# Substitutions in a minibinder for SdhE

The target is the FAD assembly factor SdhE from Hyphomicrobiales.

Target sequence: MNSQDVRLKRAYYRACHRGTKEMDWMLGRFAGAALETMNHDDLTTFEELIALPEPLIDAMLKGAAHADGSMADMIARIRRHHGMDTPTA

Starting binder sequence: PPDDDDDTRVVYVVVRYRDDDGNERAVIARAEVPRSAKSPRDILRALSGVTIPLPADRDPGGPLEVEVHVEREFIYFDLLGRRSSFRLRFR

Computed backbone of the complex, before any changes:
């Protein structure tokens, strides 16, 4: 197994093991669909995202915390994957 | 493209504030610090030139709480309504 494959499997494993069913699903489903098609910068950003503390990741996905640059783009991609752009009041 | 400055590591600066409605919010900024900056004081010194714009909906007199996430560590400090000065605290 080459080092890129190890890197991708590690990122996928970490995305799937967040400690709650909701976050496991949210990050794991996105990672399963998107990781192998990410370019170098996107994969680096995703790895940085999943290394952040769980409450901060949750806050960003819910819109209570705002990133900029590539982190904001990554959060938007995850939200779009799950259809979370709006809804409900 | 390769980074001309391989001597840096990525940090995330999280600034927590209260908005006009009293809700807790945060902005997150990515920065790079020299890998030689290992202590909290050195990391703070490396970040002293970084400006993090705060949203217009911030309560101007409200406290700012700042965390700096460096790999598995973070540094916490409190800015009492001032953007241009801050103090770090390990937790």
């Amino acid at each position: 197994m080459n080092s890129q494959d190890v890197r991708l499997k590690r990122a996928y494993y970490r995305a799937c093991h967040r400690g709650t069913k909701e976050m496991d699903w949210m990050l794991g489903r996105f990672a399963g669909a998107a990781l192998e098609t990410m370019n170098h910068d996107d994969l680096t950003t995703f790895e940085e995202l999943i290394a952040l503390p769980e409450p901060l990741i949750d806050a960003m996905l819910k819109g209570a915390a705002h990133a900029d640059g590539s982190m904001a783009d990554m959060i938007a991609r995850i939200r779009r994957h799950h259809g979370m752009d709006t809804p409900t009041a | 493209p390769p980074d001309d400055d391989d001597d840096t590591r990525v940090v995330y600066v999280v600034v927590r504030y209260r908005d006009d409605d009293g809700n807790e919010r945060a902005v997150i900024a990515r920065a790079e610090v020299p890998r030689s900056a290992k202590s909290p004081r050195d990391i703070l010194r490396a970040l002293s030139g970084v400006t993090i714009p705060l949203p217009a909906d911030r309560d101007p007199g409200g406290p700012l709480e700042v965390e700096v996430h460096v790999e598995r560590e973070f540094i916490y400090f409190d800015l009492l309504g001032r953007r241009s000065s801050f103090r770090l605290r390990f937790r």

Every structure and every change in binding described here is computed, not measured.

## Tyrosine 12 to isoleucine, arginine 25 to threonine, isoleucine 28 to methionine, histidine 69 to glutamine

Q: Binder Tyr12 touches target Glu48, Leu52 and Met71, while Arg25 grazes target Gly63 and Ala64. Binder Ile28 lies against target Leu56, Met60 and Ala65 through Ala67, and His69 against target Pro53. Do these substitutions improve predicted binding, or are they a liability?

A: They are a major predicted liability. No reliable bound structure emerges, and no single substitution can be blamed. The starting binder remains the parent sequence, which changes only when a design improves on it.

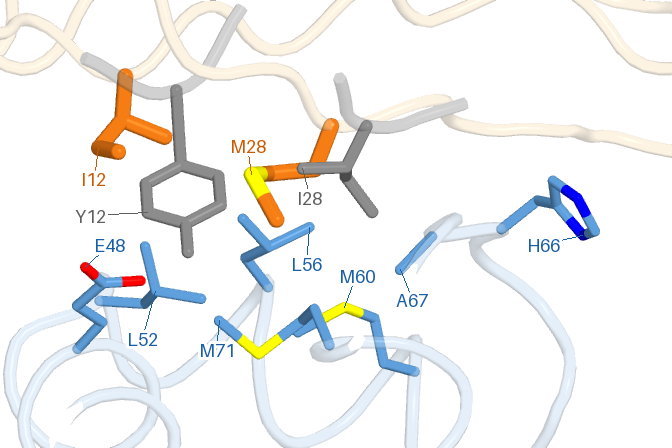
Isoleucine 28 to methionine and tyrosine 12 to isoleucine, with old side chains gray, new ones orange, and target residues, including Glu48 and Leu56, blue. Throughout, dashed lines are the polar contacts of just the one model drawn; some don't hold up in repeat predictions, and the text doesn't count them.

## Valine 10 to serine, alanine 26 to methionine, isoleucine 28 to tyrosine, histidine 69 to leucine

Q: Binder Val10 brushes target Glu48, Ala26 and Ile28 pair with a target loop's backbone, and His69 meets target Pro53. Might this variant be expected to bind more poorly?

A: Yes, much poorer binding is expected, with no dependable placement. Larger side chains at 26 and 28 may crowd the loop, though their effects are not isolated.

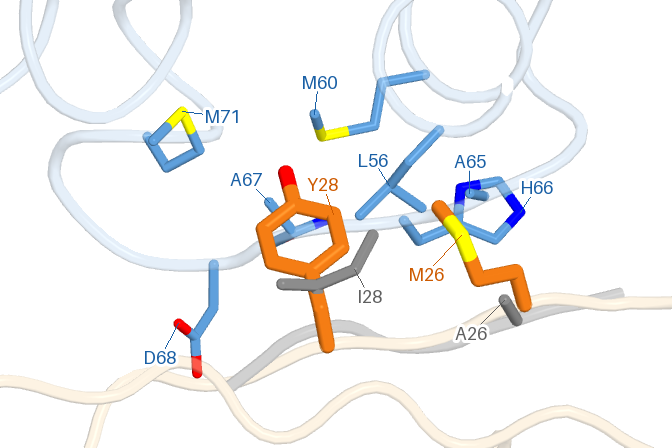
Isoleucine 28 to tyrosine and alanine 26 to methionine, overlaid on the earlier pose near target Leu56, Met60 and Ala65.

## Alanine 26 to asparagine

Q: Ala26, on the binder's second strand, rests against target Ala65 and forms backbone hydrogen bonds with Ala64 and His66. What is the expected binding outcome of asparagine here, relative to the parent sequence?

A: Binding is likely to be greatly impaired. The bound geometry is uncertain, but a polar amide may fit badly where the backbones meet.

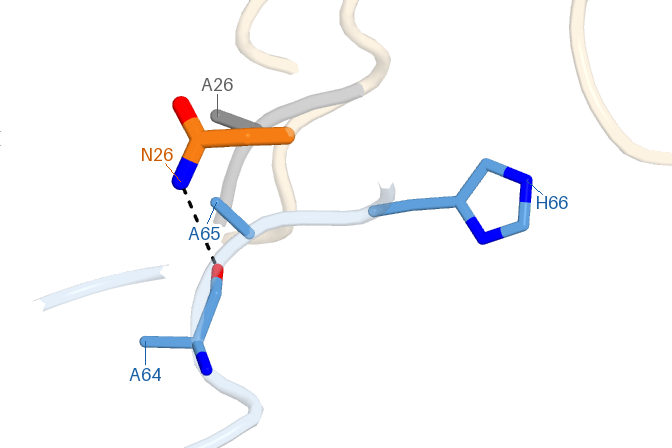
Alanine 26 to asparagine, with target Ala64, Ala65 and His66.

## Arginine 30 to glutamine

Q: Arg30, on the binder's second strand, forms a salt bridge with target Glu48. With glutamine, does the binder become less sticky?

A: Yes, it is predicted to be far less sticky and finds no convincing position. Neutral glutamine cannot keep the salt bridge, which probably explains the loss.

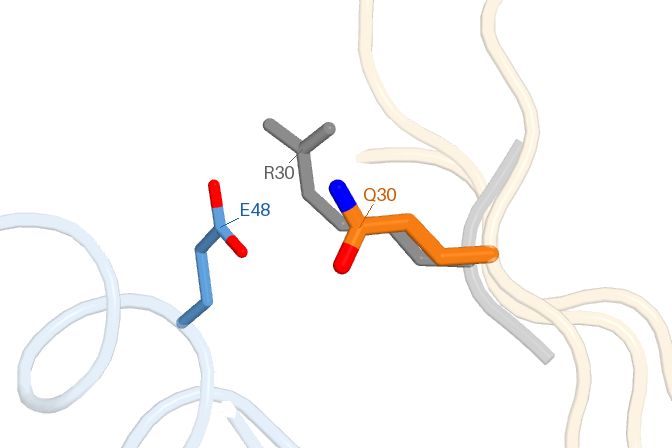
Arginine 30 to glutamine, overlaid on the earlier pose beside target Glu48.

## Arginine 30 to glutamate

Q: May I ask whether reversing the charge of binder Arg30, the partner of target Glu48, is bad news for binding?

A: Yes, the prediction is very bad news. No trustworthy complex results. Presumably the salt bridge is lost again, and the two acids may also repel.

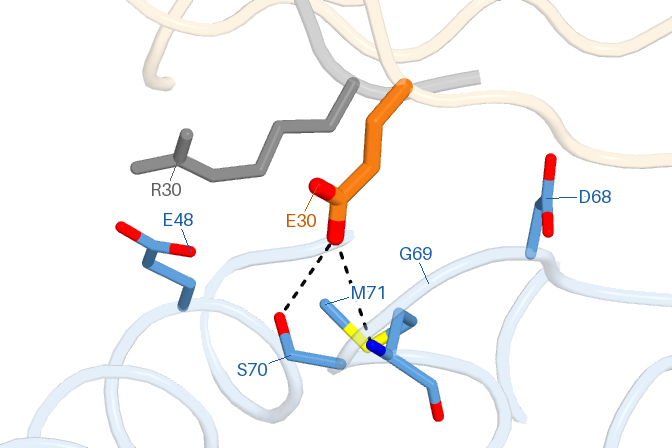
Arginine 30 to glutamate, with target Glu48, Asp68 and Met71.

## Arginine 25 to tryptophan

Q: Arg25, on the binder's second strand, only skims target Gly63 and Ala64. Does tryptophan improve binding, or is it a liability?

A: It's a predicted liability, though milder than the preceding ones. The binder's placement becomes uncertain, and such faint original contacts do not explain why.

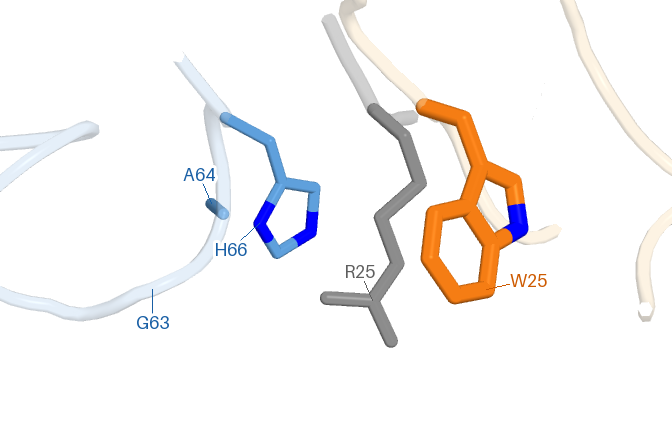
Arginine 25 to tryptophan, overlaid on the earlier pose near target Gly63, Ala64 and His66.

## Arginine 30 to tyrosine

Q: Tyrosine replaces the binder arginine that pairs with target Glu48. Might this design be expected to bind more poorly?

A: Yes, far poorer binding is expected, without a well-defined complex. A large side chain capable of hydrogen bonding apparently cannot stand in for the positive charge.

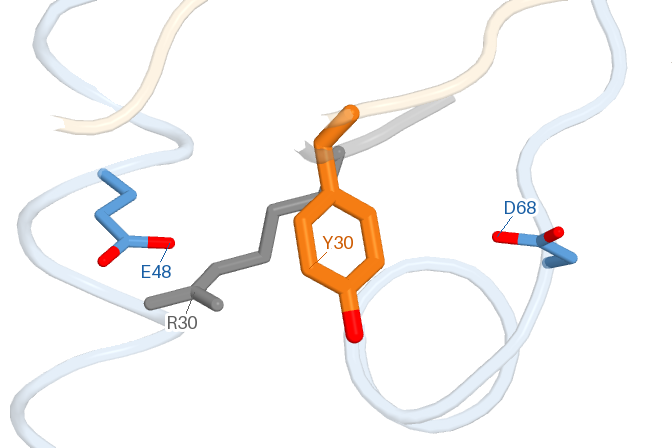
Arginine 30 to tyrosine, overlaid on the earlier pose near target Glu48 and Asp68.

## Tyrosine 12 to leucine

Q: Tyr12, on the binder's first strand, hydrogen-bonds to target Glu48 and nestles against Glu48, Leu52 and Met71. How should leucine compare with the parent sequence?

A: Binding is likely to be severely impaired, and no clear arrangement emerges. Leucine is hydrophobic but lacks the ring and hydroxyl, suggesting that one or both matter.

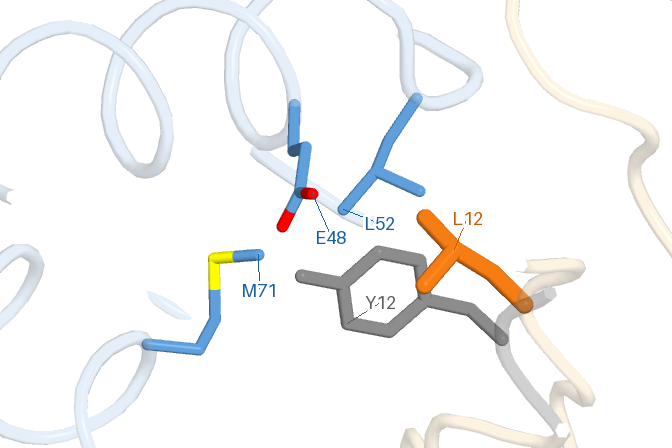
Tyrosine 12 to leucine, with target Glu48, Leu52 and Met71.

## Alanine 26 to aspartate

Q: Binder Ala26 lies along target Ala64 through His66. With aspartate there, does the binder become less sticky?

A: Yes, much less sticky in the prediction, which cannot place it reliably. As with asparagine, shielding a strongly polar group from water here may be costly.

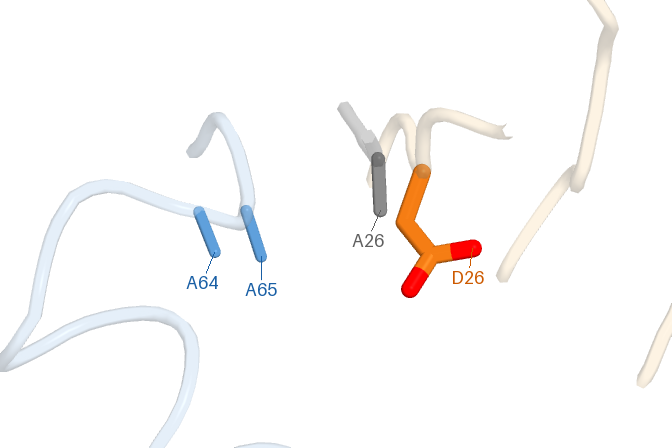
Alanine 26 to aspartate, with target Ala64 and Ala65.

## Glutamate 71 to leucine

Q: Glu71 sits in a binder loop and has no lasting contact with the target. Is leucine here bad news for binding?

A: No, it's good news for predicted binding, and Leu71 joins the parent sequence. Leucine makes no consistent contact either, so contacts do not explain the gain. Removing a negative charge may ease the approach to target Glu48.

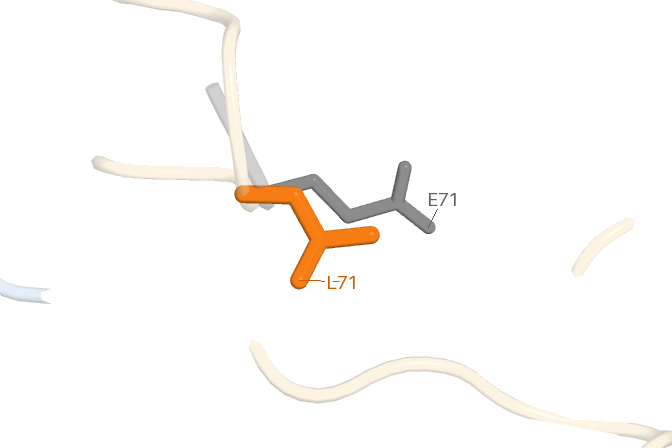
Glutamate 71 to leucine, with no target residue close enough to draw.

## Alanine 29 to arginine

Q: Ala29, on the binder's second strand, does not consistently reach the target. Does arginine improve binding, or is it a liability?

A: It improves predicted binding and is kept. Arg29 lies against target Asp68 and forms a salt bridge with it, the likely source of the gain. Binder Leu71 also now touches target Glu48.

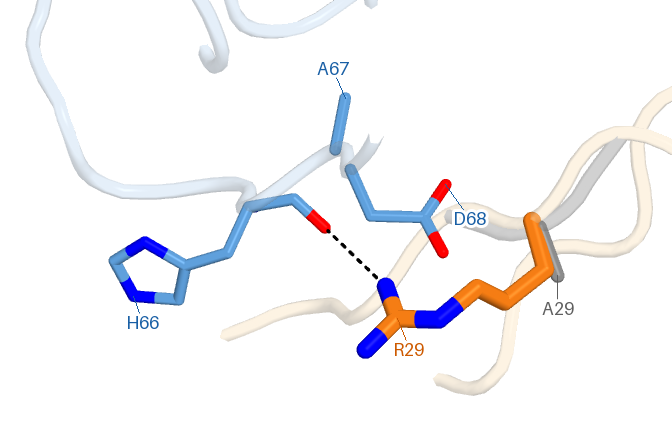
Alanine 29 to arginine, with target His66, Ala67 and Asp68.

## Alanine 26 to threonine

Q: Binder Ala26 touches target Ala65 and bonds to the backbone of Ala64 and His66. Might the threonine variant be expected to bind more poorly?

A: No; predicted binding is similar, and alanine stays. Thr26 keeps the Ala65 contact and His66 bond but loses the Ala64 bond. Threonine suits strands, which may explain why it is tolerated where asparagine and aspartate are not, although the parent sequence has also changed.

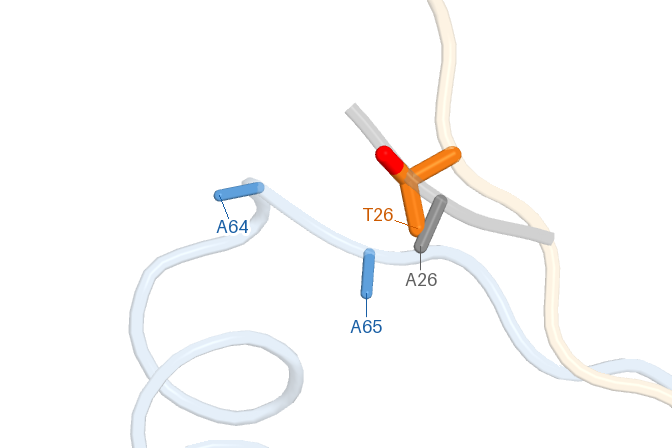
Alanine 26 to threonine, with target Ala64 and Ala65.

## Arginine 9 to alanine, valine 14 to serine, isoleucine 28 to valine, serine 84 to threonine

Q: Binder Val14, on the first strand, touches target Leu56, and Ile28 now meets target Leu56, Met60, Ala65 and His66. Binder Arg9 (first strand) and Ser84 (loop) make no persistent contact. What binding outcome is expected relative to the parent sequence?

A: Binding is likely improved, and all four substitutions carry forward. Ser14 still touches target Leu56. Val28 meets target Leu56, Met60 and Ala67 and retains the backbone bond to His66. Smaller side chains might let the sheet settle better, but no substitution can be credited individually.

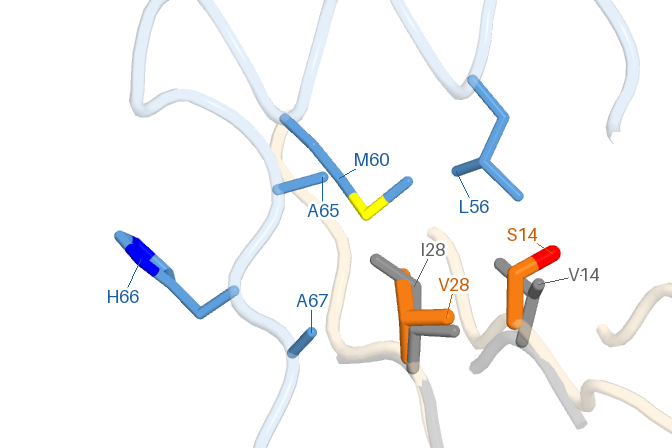
Isoleucine 28 to valine and valine 14 to serine, with target Leu56, Met60 and His66.

## Isoleucine 75 to arginine

Q: Ile75 occupies a binder loop without a regular target partner. With arginine, does the binder become less sticky?

A: No, it is modelled as about equally sticky, and isoleucine stays. Arg75 finds no partner either. Binder Arg83 gains a contact with target Pro53, without evident benefit.

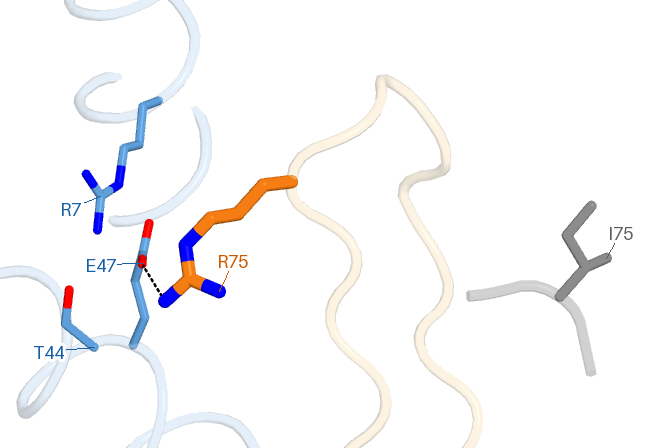
Isoleucine 75 to arginine, with the old binder overlaid on the new pose near target Arg7, Thr44 and Glu47.

## Valine 10 to tyrosine, arginine 29 to glutamine, arginine 30 to glutamine, arginine 82 to glutamate

Q: Binder Val10 touches target Glu48, and Arg30 forms a salt bridge with it. Binder Arg29 engages target Asp68 and the His66 backbone, while Arg82, in a binder loop, has no stable contact. Are these substitutions bad news for binding?

A: Yes, very bad news for predicted binding, so the parent sequence stands. No credible complex appears. Losing both salt bridges is a plausible cause, since arginine 30 to glutamine alone is very damaging in the starting binder.

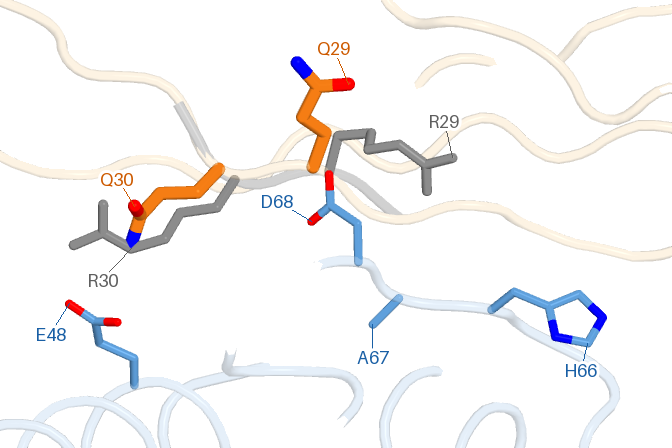
Arginine 29 to glutamine and arginine 30 to glutamine, with target Glu48, His66 and Asp68.

## Aspartate 7 to glutamine

Q: Asp7, in a loop near the binder's amino terminus, makes no sustained target contact. Does glutamine improve binding, or is it a liability?

A: Neither; it's predicted to be neutral and is not kept. Gln7 also lacks a partner, so this charge probably matters little.

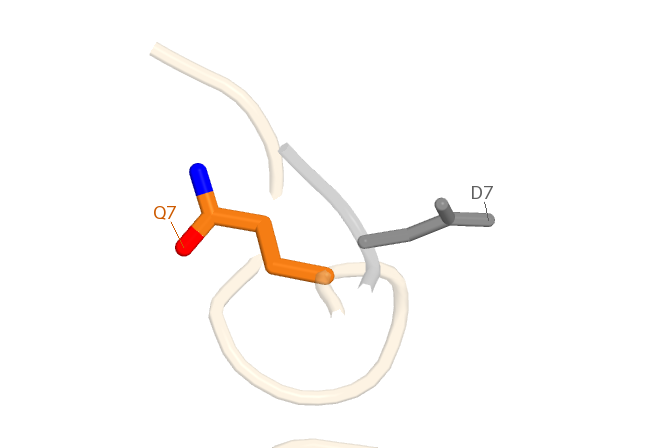
Aspartate 7 to glutamine, with no target residue near enough to show.

## Tyrosine 12 to glutamate, valine 27 to aspartate, arginine 30 to asparagine, leucine 71 to phenylalanine

Q: Binder Tyr12, Arg30 and Leu71 all engage target Glu48, with Leu71 also touching target Ala51. Binder Val27 grazes target His66. Might this design be expected to bind more poorly?

A: Yes, much poorer binding is expected, and the substitutions are dropped. The binder cannot be placed with confidence. Removing Tyr12 and Arg30 while adding acids near an acidic surface is a likely cause, though the effects cannot be separated.

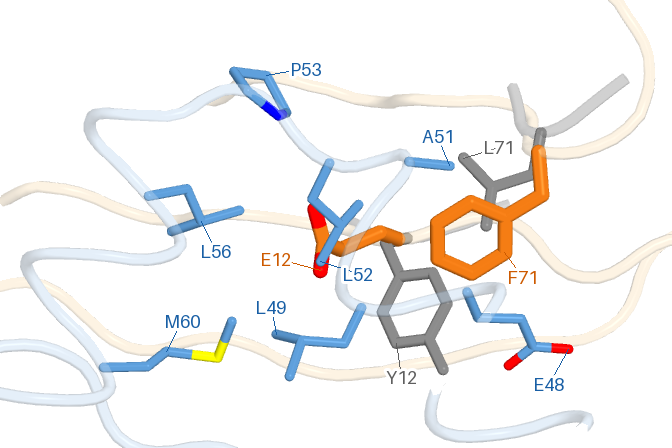
Tyrosine 12 to glutamate and leucine 71 to phenylalanine, overlaid on the earlier pose near target Glu48, Ala51 and Leu52.

## What SdhE wants from a binder

The best design is predicted to bind far better than the start. It combines arginine 9 to alanine, valine 14 to serine, isoleucine 28 to valine, alanine 29 to arginine, glutamate 71 to leucine and serine 84 to threonine.

Final binder sequence: PPDDDDDTAVVYVSVRYRDDDGNERAVVRRAEVPRSAKSPRDILRALSGVTIPLPADRDPGGPLEVEVHVLREFIYFDLLGRRTSFRLRFR

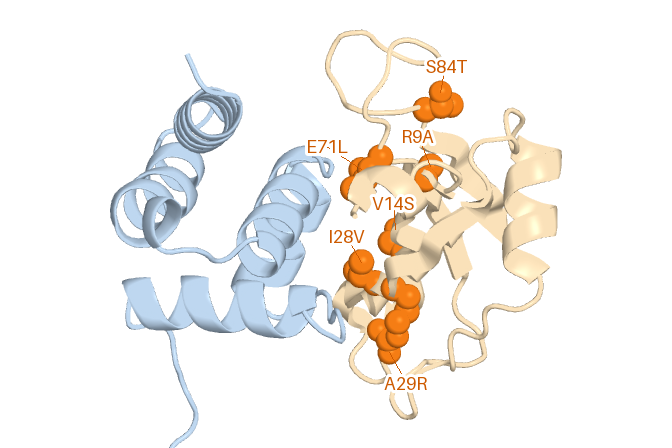
The final complex, with the target pale blue, the binder pale orange and side chains that differ from the start as orange spheres.

The predictions favor a binder strand whose positions 26 and 28 pair with the backbone of target Ala64 and His66. Alanine or threonine suits 26, and a branched hydrophobic residue such as valine at 28 covers target Leu56 and Met60. They also favor arginines at 29 and 30, facing target Asp68 and Glu48, and tyrosine at 12, which hydrogen-bonds to target Glu48 while covering Leu52 and Met71. At binder position 71, beside target Glu48 and Ala51, leucine is preferred over glutamate.

The predictions disfavor replacing binder Arg30 or Tyr12, placing asparagine or aspartate at 26, and putting tryptophan at 25.